Scientist: The target is a GntR-family DNA-binding transcriptional regulator from Acidaminobacter, possibly just one domain of it. The site is a mostly helical surface where charged side chains surround a hydrophobic patch, and the starting design is a 91-residue helical minibinder.

Target sequence: MAVEVKKKGRTYQNLPAIIAGELREAILDGELESGAQLKQEEISRRFDSSLIPVREALRNLETEGLVTFYPNKGAFVSGMSSERAREIFETRILIEKGALAMSIPRLTKTDYKAAGRLIEQLDRAKTGKELSQLNMALHTILYRRCGNTFLLELIENLHHQVERYMRRYLIEHLNNDLSQEFHRRILSAAEEKKIDEACFDLEQHMRMAMVSLIEALKREEN

Starting binder: SRRSSRRKLKRMIRRAARRVVDRIEKARRDSGDRSSGSASTTRLWEQLIVLLEYLVHIDGDDEELAELLRLFRDDPRDRDRFLAYIRRLIE

A model of the two together, with the target as the first chain:
Amino acid sequence: MAVEVKKKGRTYQNLPAIIAGELREAILDGELESGAQLKQEEISRRFDSSLIPVREALRNLETEGLVTFYPNKGAFVSGMSSERAREIFETRILIEKGALAMSIPRLTKTDYKAAGRLIEQLDRAKTGKELSQLNMALHTILYRRCGNTFLLELIENLHHQVERYMRRYLIEHLNNDLSQEFHRRILSAAEEKKIDEACFDLEQHMRMAMVSLIEALKREEN
Amino acid sequence: SRRSSRRKLKRMIRRAARRVVDRIEKARRDSGDRSSGSASTTRLWEQLIVLLEYLVHIDGDDEELAELLRLFRDDPRDRDRFLAYIRRLIE
């Protein structure tokens, strides 16, 4: 039937997401550096697209904090100050503790097994990209039973805003053994339904990452 | 209690910091004092700095550690000279 014929080719419905995804990875990998101009006509040609989905993609990246629009100058890859990083992490701490608290009563044995496997993969991770992606996956499993998809979307948005910096700085500044100790403590407390203990350990884990990022950003500012 | 949790947290961070100091000292012995210029030793020092900054963050009363970190950030050239002081402060 006609609607079903477009099922695998839902490219036109997904074109802004495809463009945003490609640009996001280029920004996260450092191929597009802070301050680089994102020329809509050039992007349009690269993706064989009109300007509409390109603008939509750039607006999506703007809400993620990866792109800044300047009047009459266009779109640019955003930078991040140490103060903005602190604000993002403090917001993350508030909402992720809430998500964890709501999720813990509903987490299943399968969820805990999946989280455990991610912790084992994190033990073996070699790159900032691996560390960042696996850490995000672990947090997602822990929060996914919270019962509030809007909250999960907000959390994902904030993760994207700092992911570029976490990829670059995690391998060099964060002690992975200690981070994994926090992960195991959070998982153990969650399994025992010790919600306050799990949330306390989550907060301290995130504050350690925040301190690491802020110190790295301050050194670049000087 | 929150005090008990904070003391447990501080012990955990101090233990991690001591392990990093041990690794730096081992690297120094193995390399004959060329350690501060290598990529892996540089990473160990950056990890130590973050752990110490975090200790100062959670224990604002540790003025000696806070002062050492200010000096260390201002002039990192004498990292090896400060290592024994750092170990003492995190014991």
């Amino acid at each position: 039937m006609a609607v079903e014929v477009k099922k695998k080719g839902r490219t036109y419905q997904n074109l802004p997401a495809i463009i945003a995804g490609e640009l996001r990875e280029a920004i996260l990998d450092g191929e597009l550096e802070s301050g680089a101009q994102l020329k809509q006509e050039e992007i349009s040609r690269r993706f064989d697209s009109s300007l509409i989905p390109v603008r939509e993609a750039l607006r999506n990246l703007e809400t993620e904090g990866l792109v800044t629009f300047y009047p009459n100058k266009g779109a640019f890859v955003s930078g991040m100050s140490s103060e903005r990083a602190r604000e993002i992490f403090e917001t993350r701490i508030l909402i992720e503790k809430g998500a964890l608290a709501m999720s813990i009563p509903r987490l299943t044995k399968t969820d805990y097994k999946a989280a455990g496997r991610l912790i084992e993969q994190l033990d073996r991770a070699k790159t900032g990209k691996e560390l960042s992606q696996l850490n995000m996956a672990l947090h997602t499993i822990l929060y996914r039973r919270c019962g509030n998809t809007f909250l999960l979307e907000l959390i994902e948005n904030l993760h994207h805003q700092v992911e570029r910096y976490m990829r670059r700085y995690l391998i060099e500044h964060l002690n992975n053994d200690l981070s994994q100790e926090f992960h195991r403590r959070i998982l153990s407390a969650a399994e025992e339904k010790k919600i306050d203990e799990a949330c306390f350990d989550l907060e301290q884990h995130m504050r350690m990452a925040m301190v690491s990022l802020i110190e790295a950003l301050k050194r670049e500012e000087n | 209690s929150r005090r008990s949790s904070r003391r447990k947290l501080k012990r955990m961070i101090r233990r991690a910091a001591r392990r990093v100091v041990d690794r730096i000292e081992k690297a120094r012995r193995d390399s004959g004092d060329r350690s501060s210029g290598s990529a892996s030793t540089t990473r160990l020092w950056e990890q130590l700095i973050v752990l110490l900054e975090y200790l100062v963050h959670i224990d604002g009363d540790d003025e000696e550690l806070a002062e050492l970190l200010r000096l260390f950030r201002d002039d990192p050239r004498d990292r090896d000279r400060f290592l024994a002081y750092i170990r003492r402060l995190i014991e």

Colleague: Every structure and outcome here reflects a computed picture of the interface, and none is an experimental measurement. Each mutant is compared with the reference, meaning the best design so far.

Scientist: Take R43N/E46L, in the binder's second helix. Arg43 rests against target Glu172, while Glu46 touches target His173 and forms a salt bridge with Arg219. What happens?

Colleague: Predicted binding is weaker. The mutant cannot be placed reliably on the target, so its contacts are unknown. Losing charges that complement this surface may matter, but neither edit can be singled out.

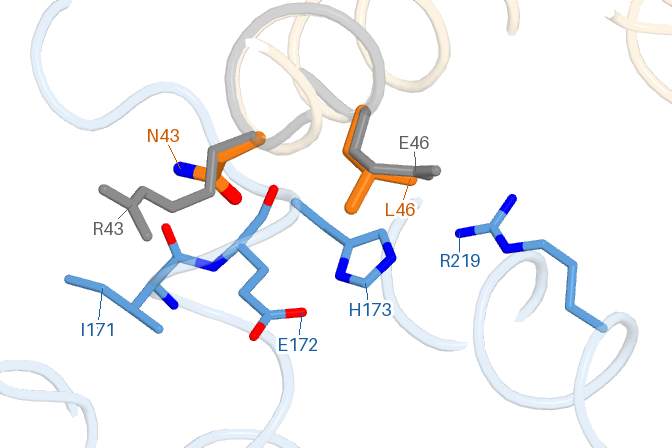
R43N/E46L overlaid on the reference pose near target Glu172, His173 and Arg219, with old side chains gray, new ones orange and target residues blue. Each close-up shows one of several predicted models, with close polar atoms joined by dashes; only those that persist from model to model count as bonds in the text.

Scientist: And Y54F? Binder Tyr54, further along that helix, hydrogen-bonds to target Gln204 and lies against Arg207 and Met208.

Colleague: It is predicted to be neutral, so the reference stands. Phenylalanine lacks the hydroxyl but touches the same residues, suggesting the hydrogen bond is dispensable in this background.

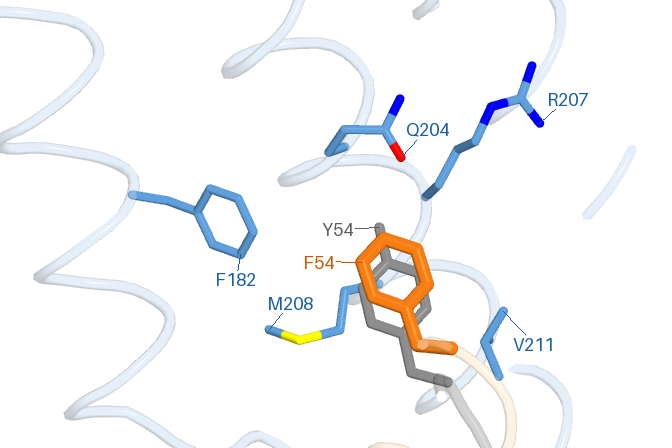
Y54F beside target Gln204, Arg207 and Met208.

Scientist: V50I/E53I/Y54N replaces that tyrosine along with binder Val50, which touches target Ser212, and binder Glu53, which sits near the similarly charged target Glu215.

Colleague: Predicted binding is essentially unchanged, and nothing is kept. Ile50 still meets target Ser212, Ile53 meets Glu215, and Asn54 meets Met208 and Val211. Binder Ile13 also reaches Met208. Relief of repulsion might offset losing the ring.

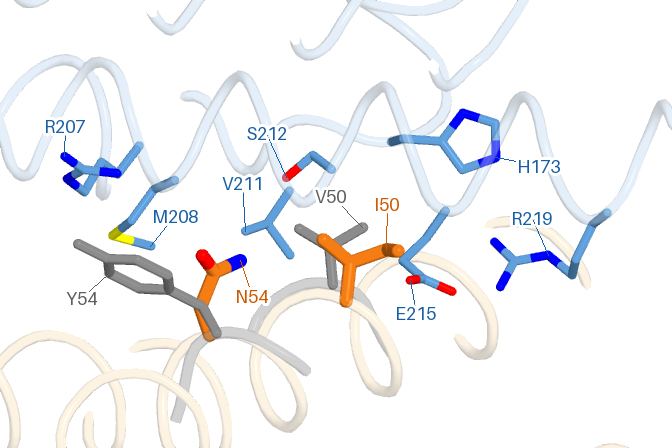
Y54N and V50I near target Met208, Val211 and Ser212.

Scientist: What about K8R, in the first helix? Binder Lys8 only grazes target Arg185.

Colleague: That is predicted to boost binding, and it becomes the reference. Arg8 lies against target Arg185 and forms a salt bridge with Asp201. Its longer reach and broad guanidinium group probably allow a pairing that outweighs the neighboring positive charge.

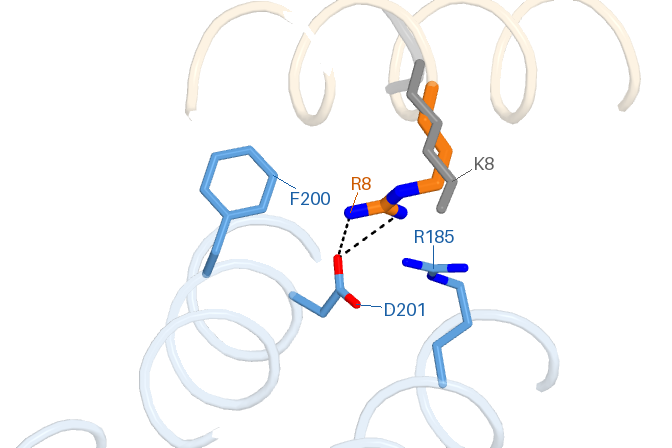
K8R with target Arg185, Phe200 and Asp201.

Scientist: Now E53Q/F72L. Binder Glu53 presses against target Glu215, acid beside acid, while Phe72, in the binder's third helix, has no consistent target contact.

Colleague: The pair is predicted to be beneficial, and both edits carry forward. Gln53 brushes target Val211, Ser212 and Glu215, binder Leu72 stays off the interface, and binder Arg43 loses its packing against target Glu172. Removing repulsion is a plausible reason, though the edits are not separated.

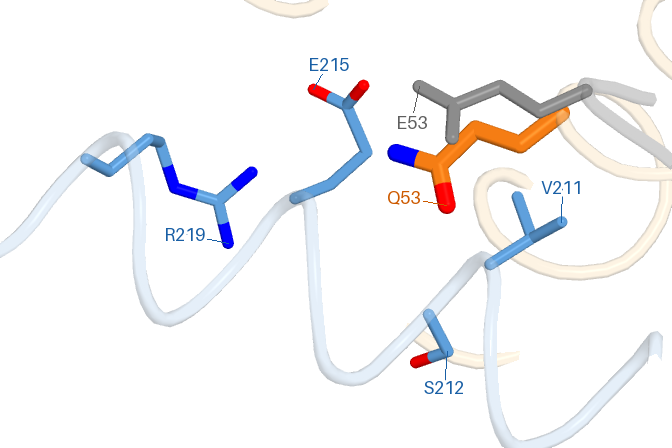
E53Q near target Val211, Ser212 and Glu215.

Scientist: How does L9K/V20A/Q53E fare? In the first helix, Leu9 nestles against target Phe182 and Gln204, and Val20 skims target Asn175. Binder Gln53 has those light contacts.

Colleague: Predicted binding is far weaker, with no dependable binding arrangement. Putting lysine into a hydrophobic contact while restoring an acid near target Glu215 could be costly on both counts.

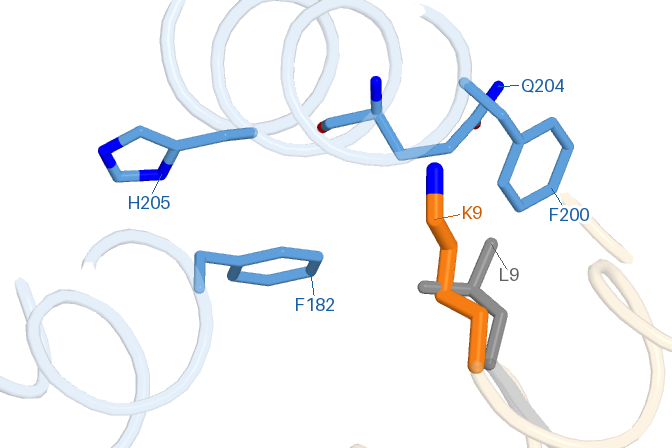
L9K overlaid on the reference pose near target Phe182, Phe200 and Gln204.

Scientist: Consider R43Y/R73V. Binder Arg43 now just grazes target Ile171 and Glu172, and Arg73, in the third helix, forms a salt bridge with target Glu215.

Colleague: This is predicted to be strongly deleterious. The binder sits differently, with its Tyr43 against target Ile214, Glu215 and Lys218, and its Val73 making no lasting contact. The lost salt bridge may have helped set the orientation, or tyrosine may favor another patch.

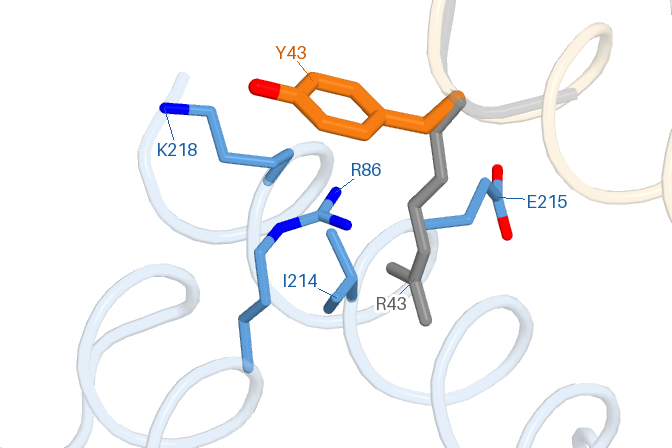
R43Y near target Ile214, Glu215 and Lys218, with the old binder overlaid on the new pose.

Scientist: S5R/V50A/R73K changes that same arginine. Binder Ser5, early in the first helix, touches target Phe200, and binder Val50 touches target His173 and Ser212.

Colleague: The combination is predicted to be neutral and is dropped. Binder Lys73 preserves the bridge to Glu215, while binder Arg5 and Glu46 gain bridges to target Glu197 and Arg219, respectively. Ala50 hardly reaches its neighbors, so poorer packing may cancel those gains.

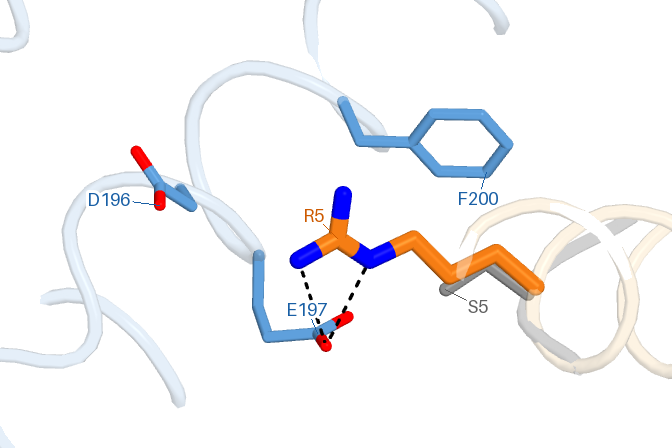
S5R with target Asp196, Glu197 and Phe200.

Scientist: What does Y54F do in the present reference? Binder Tyr54 hydrogen-bonds to the side chain and backbone of target Gln204, and packs against it, Arg207 and Met208.

Colleague: Here it is predicted to diminish binding greatly. Phe54 keeps the packing without the hydrogen bonds, and contacts shift along the helix: binder Val50 trades target His173 for Glu215, binder Glu46 hydrogen-bonds to His173, and binder Arg43 regains target Glu172. Since the same edit is neutral in the starting design, the hydroxyl's value seems to depend on context.

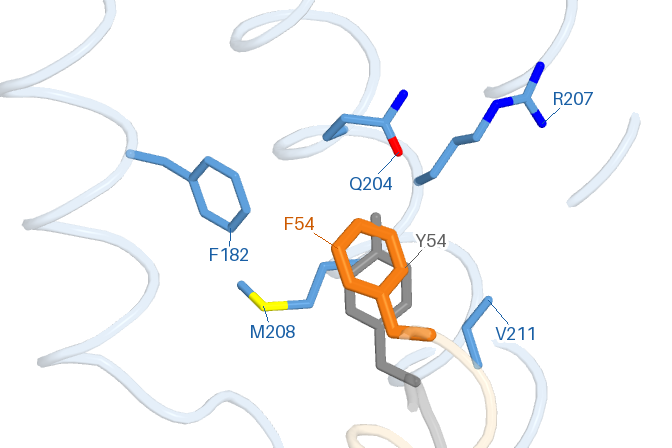
Y54F among target Phe182, Gln204, Arg207 and Met208.

Scientist: And V50L alone, where the binder's valine contacts target His173 and Ser212?

Colleague: Predicted binding is weaker. Leu50 keeps Ser212 but exchanges His173 for target Glu215, and binder Arg43 picks up target Glu172. Leucine branches further from the backbone, which may fit this spot less well.

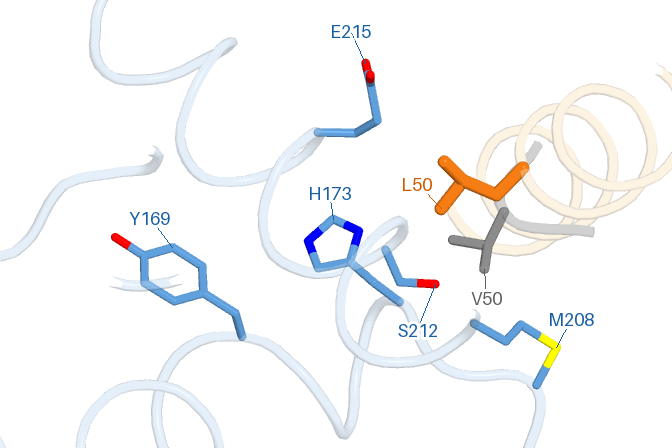
V50L near target His173, Ser212 and Glu215.

Scientist: E46H/Y54F/H57E lies wholly in the second helix. Glu46 touches target His173, Tyr54 has its hydrogen bonds to target Gln204, and His57 rests on target Val211.

Colleague: Predicted binding is stronger, and all three edits enter the reference. Glu57 forms a salt bridge with target Arg86, His46 contacts target His173 and Arg219, and Phe54 adds target Phe182 to its packing. Binder Arg43 also settles against target Ile171 and pairs with Glu172. Together these gains may compensate for the missing hydroxyl, but no single edit can take the credit.

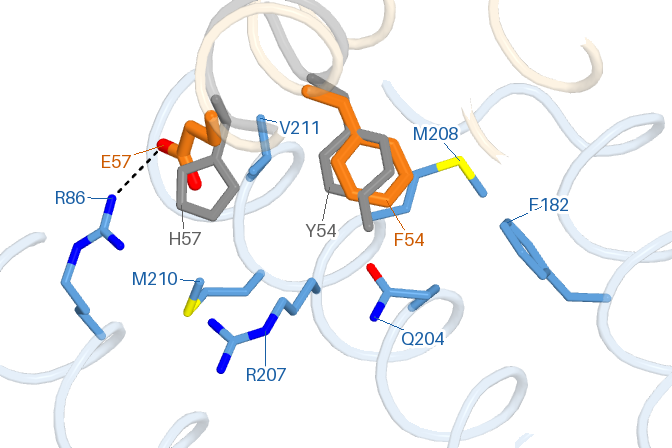
Y54F and H57E with target Arg86, Phe182, Gln204 and Val211.

Scientist: What of G37S? Gly37 lies in a binder loop without regular target contact.

Colleague: It is predicted to be neutral, so glycine stays. Serine does not engage the target either, which probably explains the indifference.

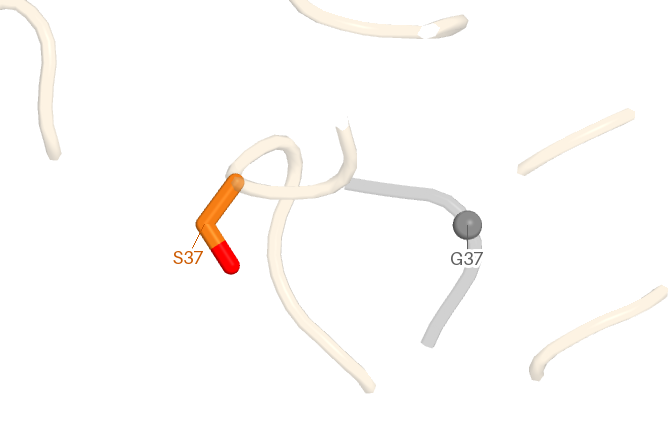
G37S with the old binder overlaid on the new pose and no target residue near enough to draw.

Scientist: Then S5H/R8Q/H46D. Binder Ser5 touches target Phe200, Arg8 engages target Arg185 and Asp201, and His46 meets target His173 and Arg219.

Colleague: These edits are predicted to diminish binding sharply. His5 adds contact with target Glu197 and Asp46 pairs with Arg219, but Gln8 loses the Asp201 bridge and scarcely reaches Arg185. Binder Arg43 loses its bridge too, and binder Gln47 and Ile49 lose packing against target Asn175 and Glu215, respectively. Given K8R's effect alone, removing that arginine probably contributes.

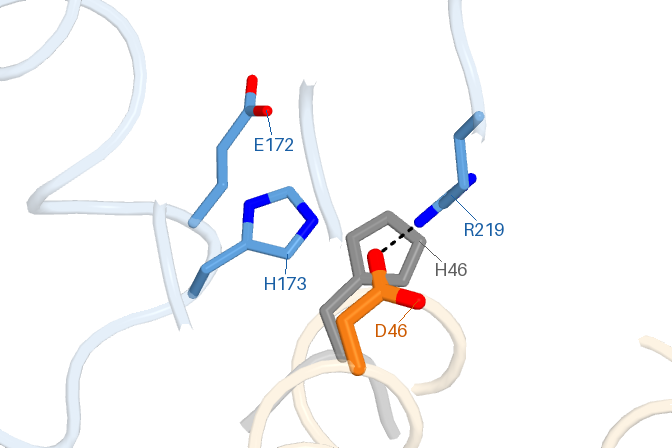
H46D beside target Glu172, His173 and Arg219.

Scientist: How about L9I/Q47M/F54Y? Binder Leu9 and Phe54 both touch target Phe182 and Gln204, and Gln47, in the second helix, lies along target His173, Leu174 and Asn175.

Colleague: That mutant is predicted to be deleterious. Ile9 adds target Phe200, and Tyr54 recovers the Gln204 hydrogen bonds but leaves Phe182. Met47 loses Leu174, while binder Arg43 and Ile49 also shed contacts. The scattered losses apparently outweigh the gains.

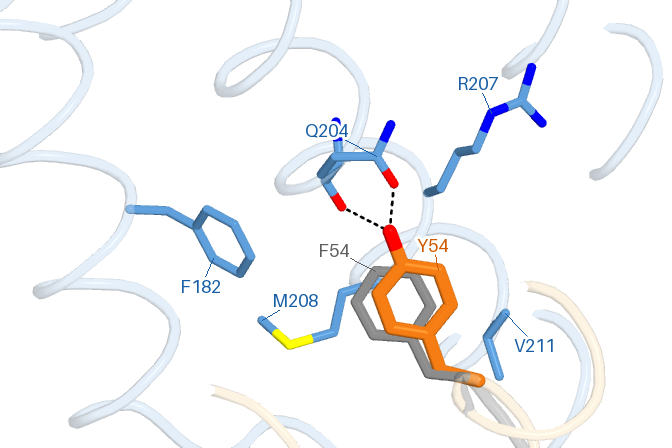
F54Y near target Phe182, Gln204, Arg207 and Met208.

Scientist: And M12Q/Q47L/R79L? Met12, in the first helix, sits among target Leu178, Glu181, Phe182 and Arg185. Binder Gln47 has the contacts just described, and Arg79, in the fourth helix, has no persistent target partner.

Colleague: Predicted binding is much weaker, and the binder's placement is too uncertain to read contacts. Making a hydrophobic anchor polar, while removing an amide beside a partly polar loop, could explain it.

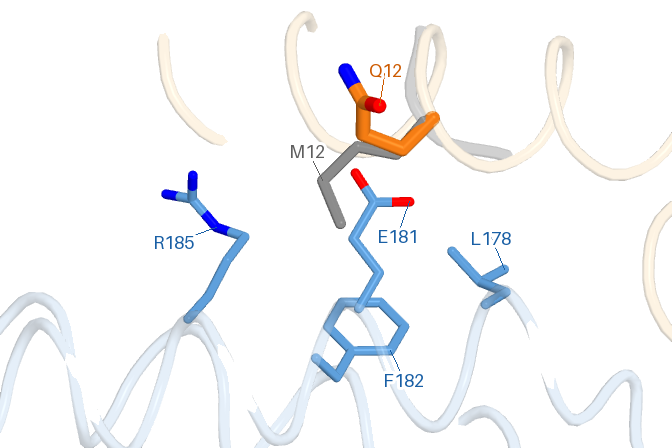
M12Q overlaid on the reference pose near target Leu178, Glu181, Phe182 and Arg185.

Scientist: Which design comes out best overall?

Colleague: The one carrying K8R/E46H/E53Q/Y54F/H57E/F72L. Its predicted binding is far stronger than the starting design's, and its interface is modelled with confidence.

Final binder: SRRSSRRRLKRMIRRAARRVVDRIEKARRDSGDRSSGSASTTRLWHQLIVLLQFLVEIDGDDEELAELLRLLRDDPRDRDRFLAYIRRLIE

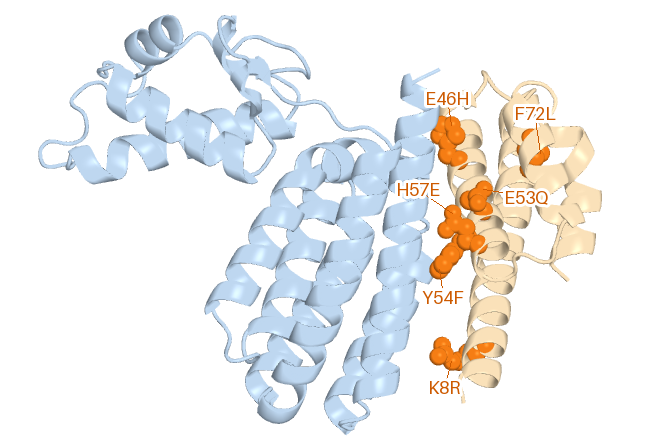
The final complex, with the target pale blue, the binder pale orange and side chains that differ from the start as orange spheres.

Scientist: So what does this target want from a binder?

Colleague: The predictions favor a hydrophobic center, with binder Leu9, Met12 and an aromatic ring at 54 covering target Leu178, Phe182 and Met208. Whether that ring benefits from a hydroxyl depends on the surrounding sequence.

Around it, they favor complementary charges. Binder Arg8 against target Asp201 has the cleanest support. Binder Glu57, Arg43 and Arg73 pair with target Arg86, Glu172 and Glu215, respectively, though their evidence comes from combined edits. The same caution applies to the binder's uncharged Gln53, and to its polar His46 and Gln47 beside target His173.

They disfavor leucine in place of the compact valine at binder position 50, and combinations that put charged or polar side chains at 9 or 12 or strip away the arginines at the rim. New contacts alone are not enough, since a mutant can gain a salt bridge and still have weaker predicted binding.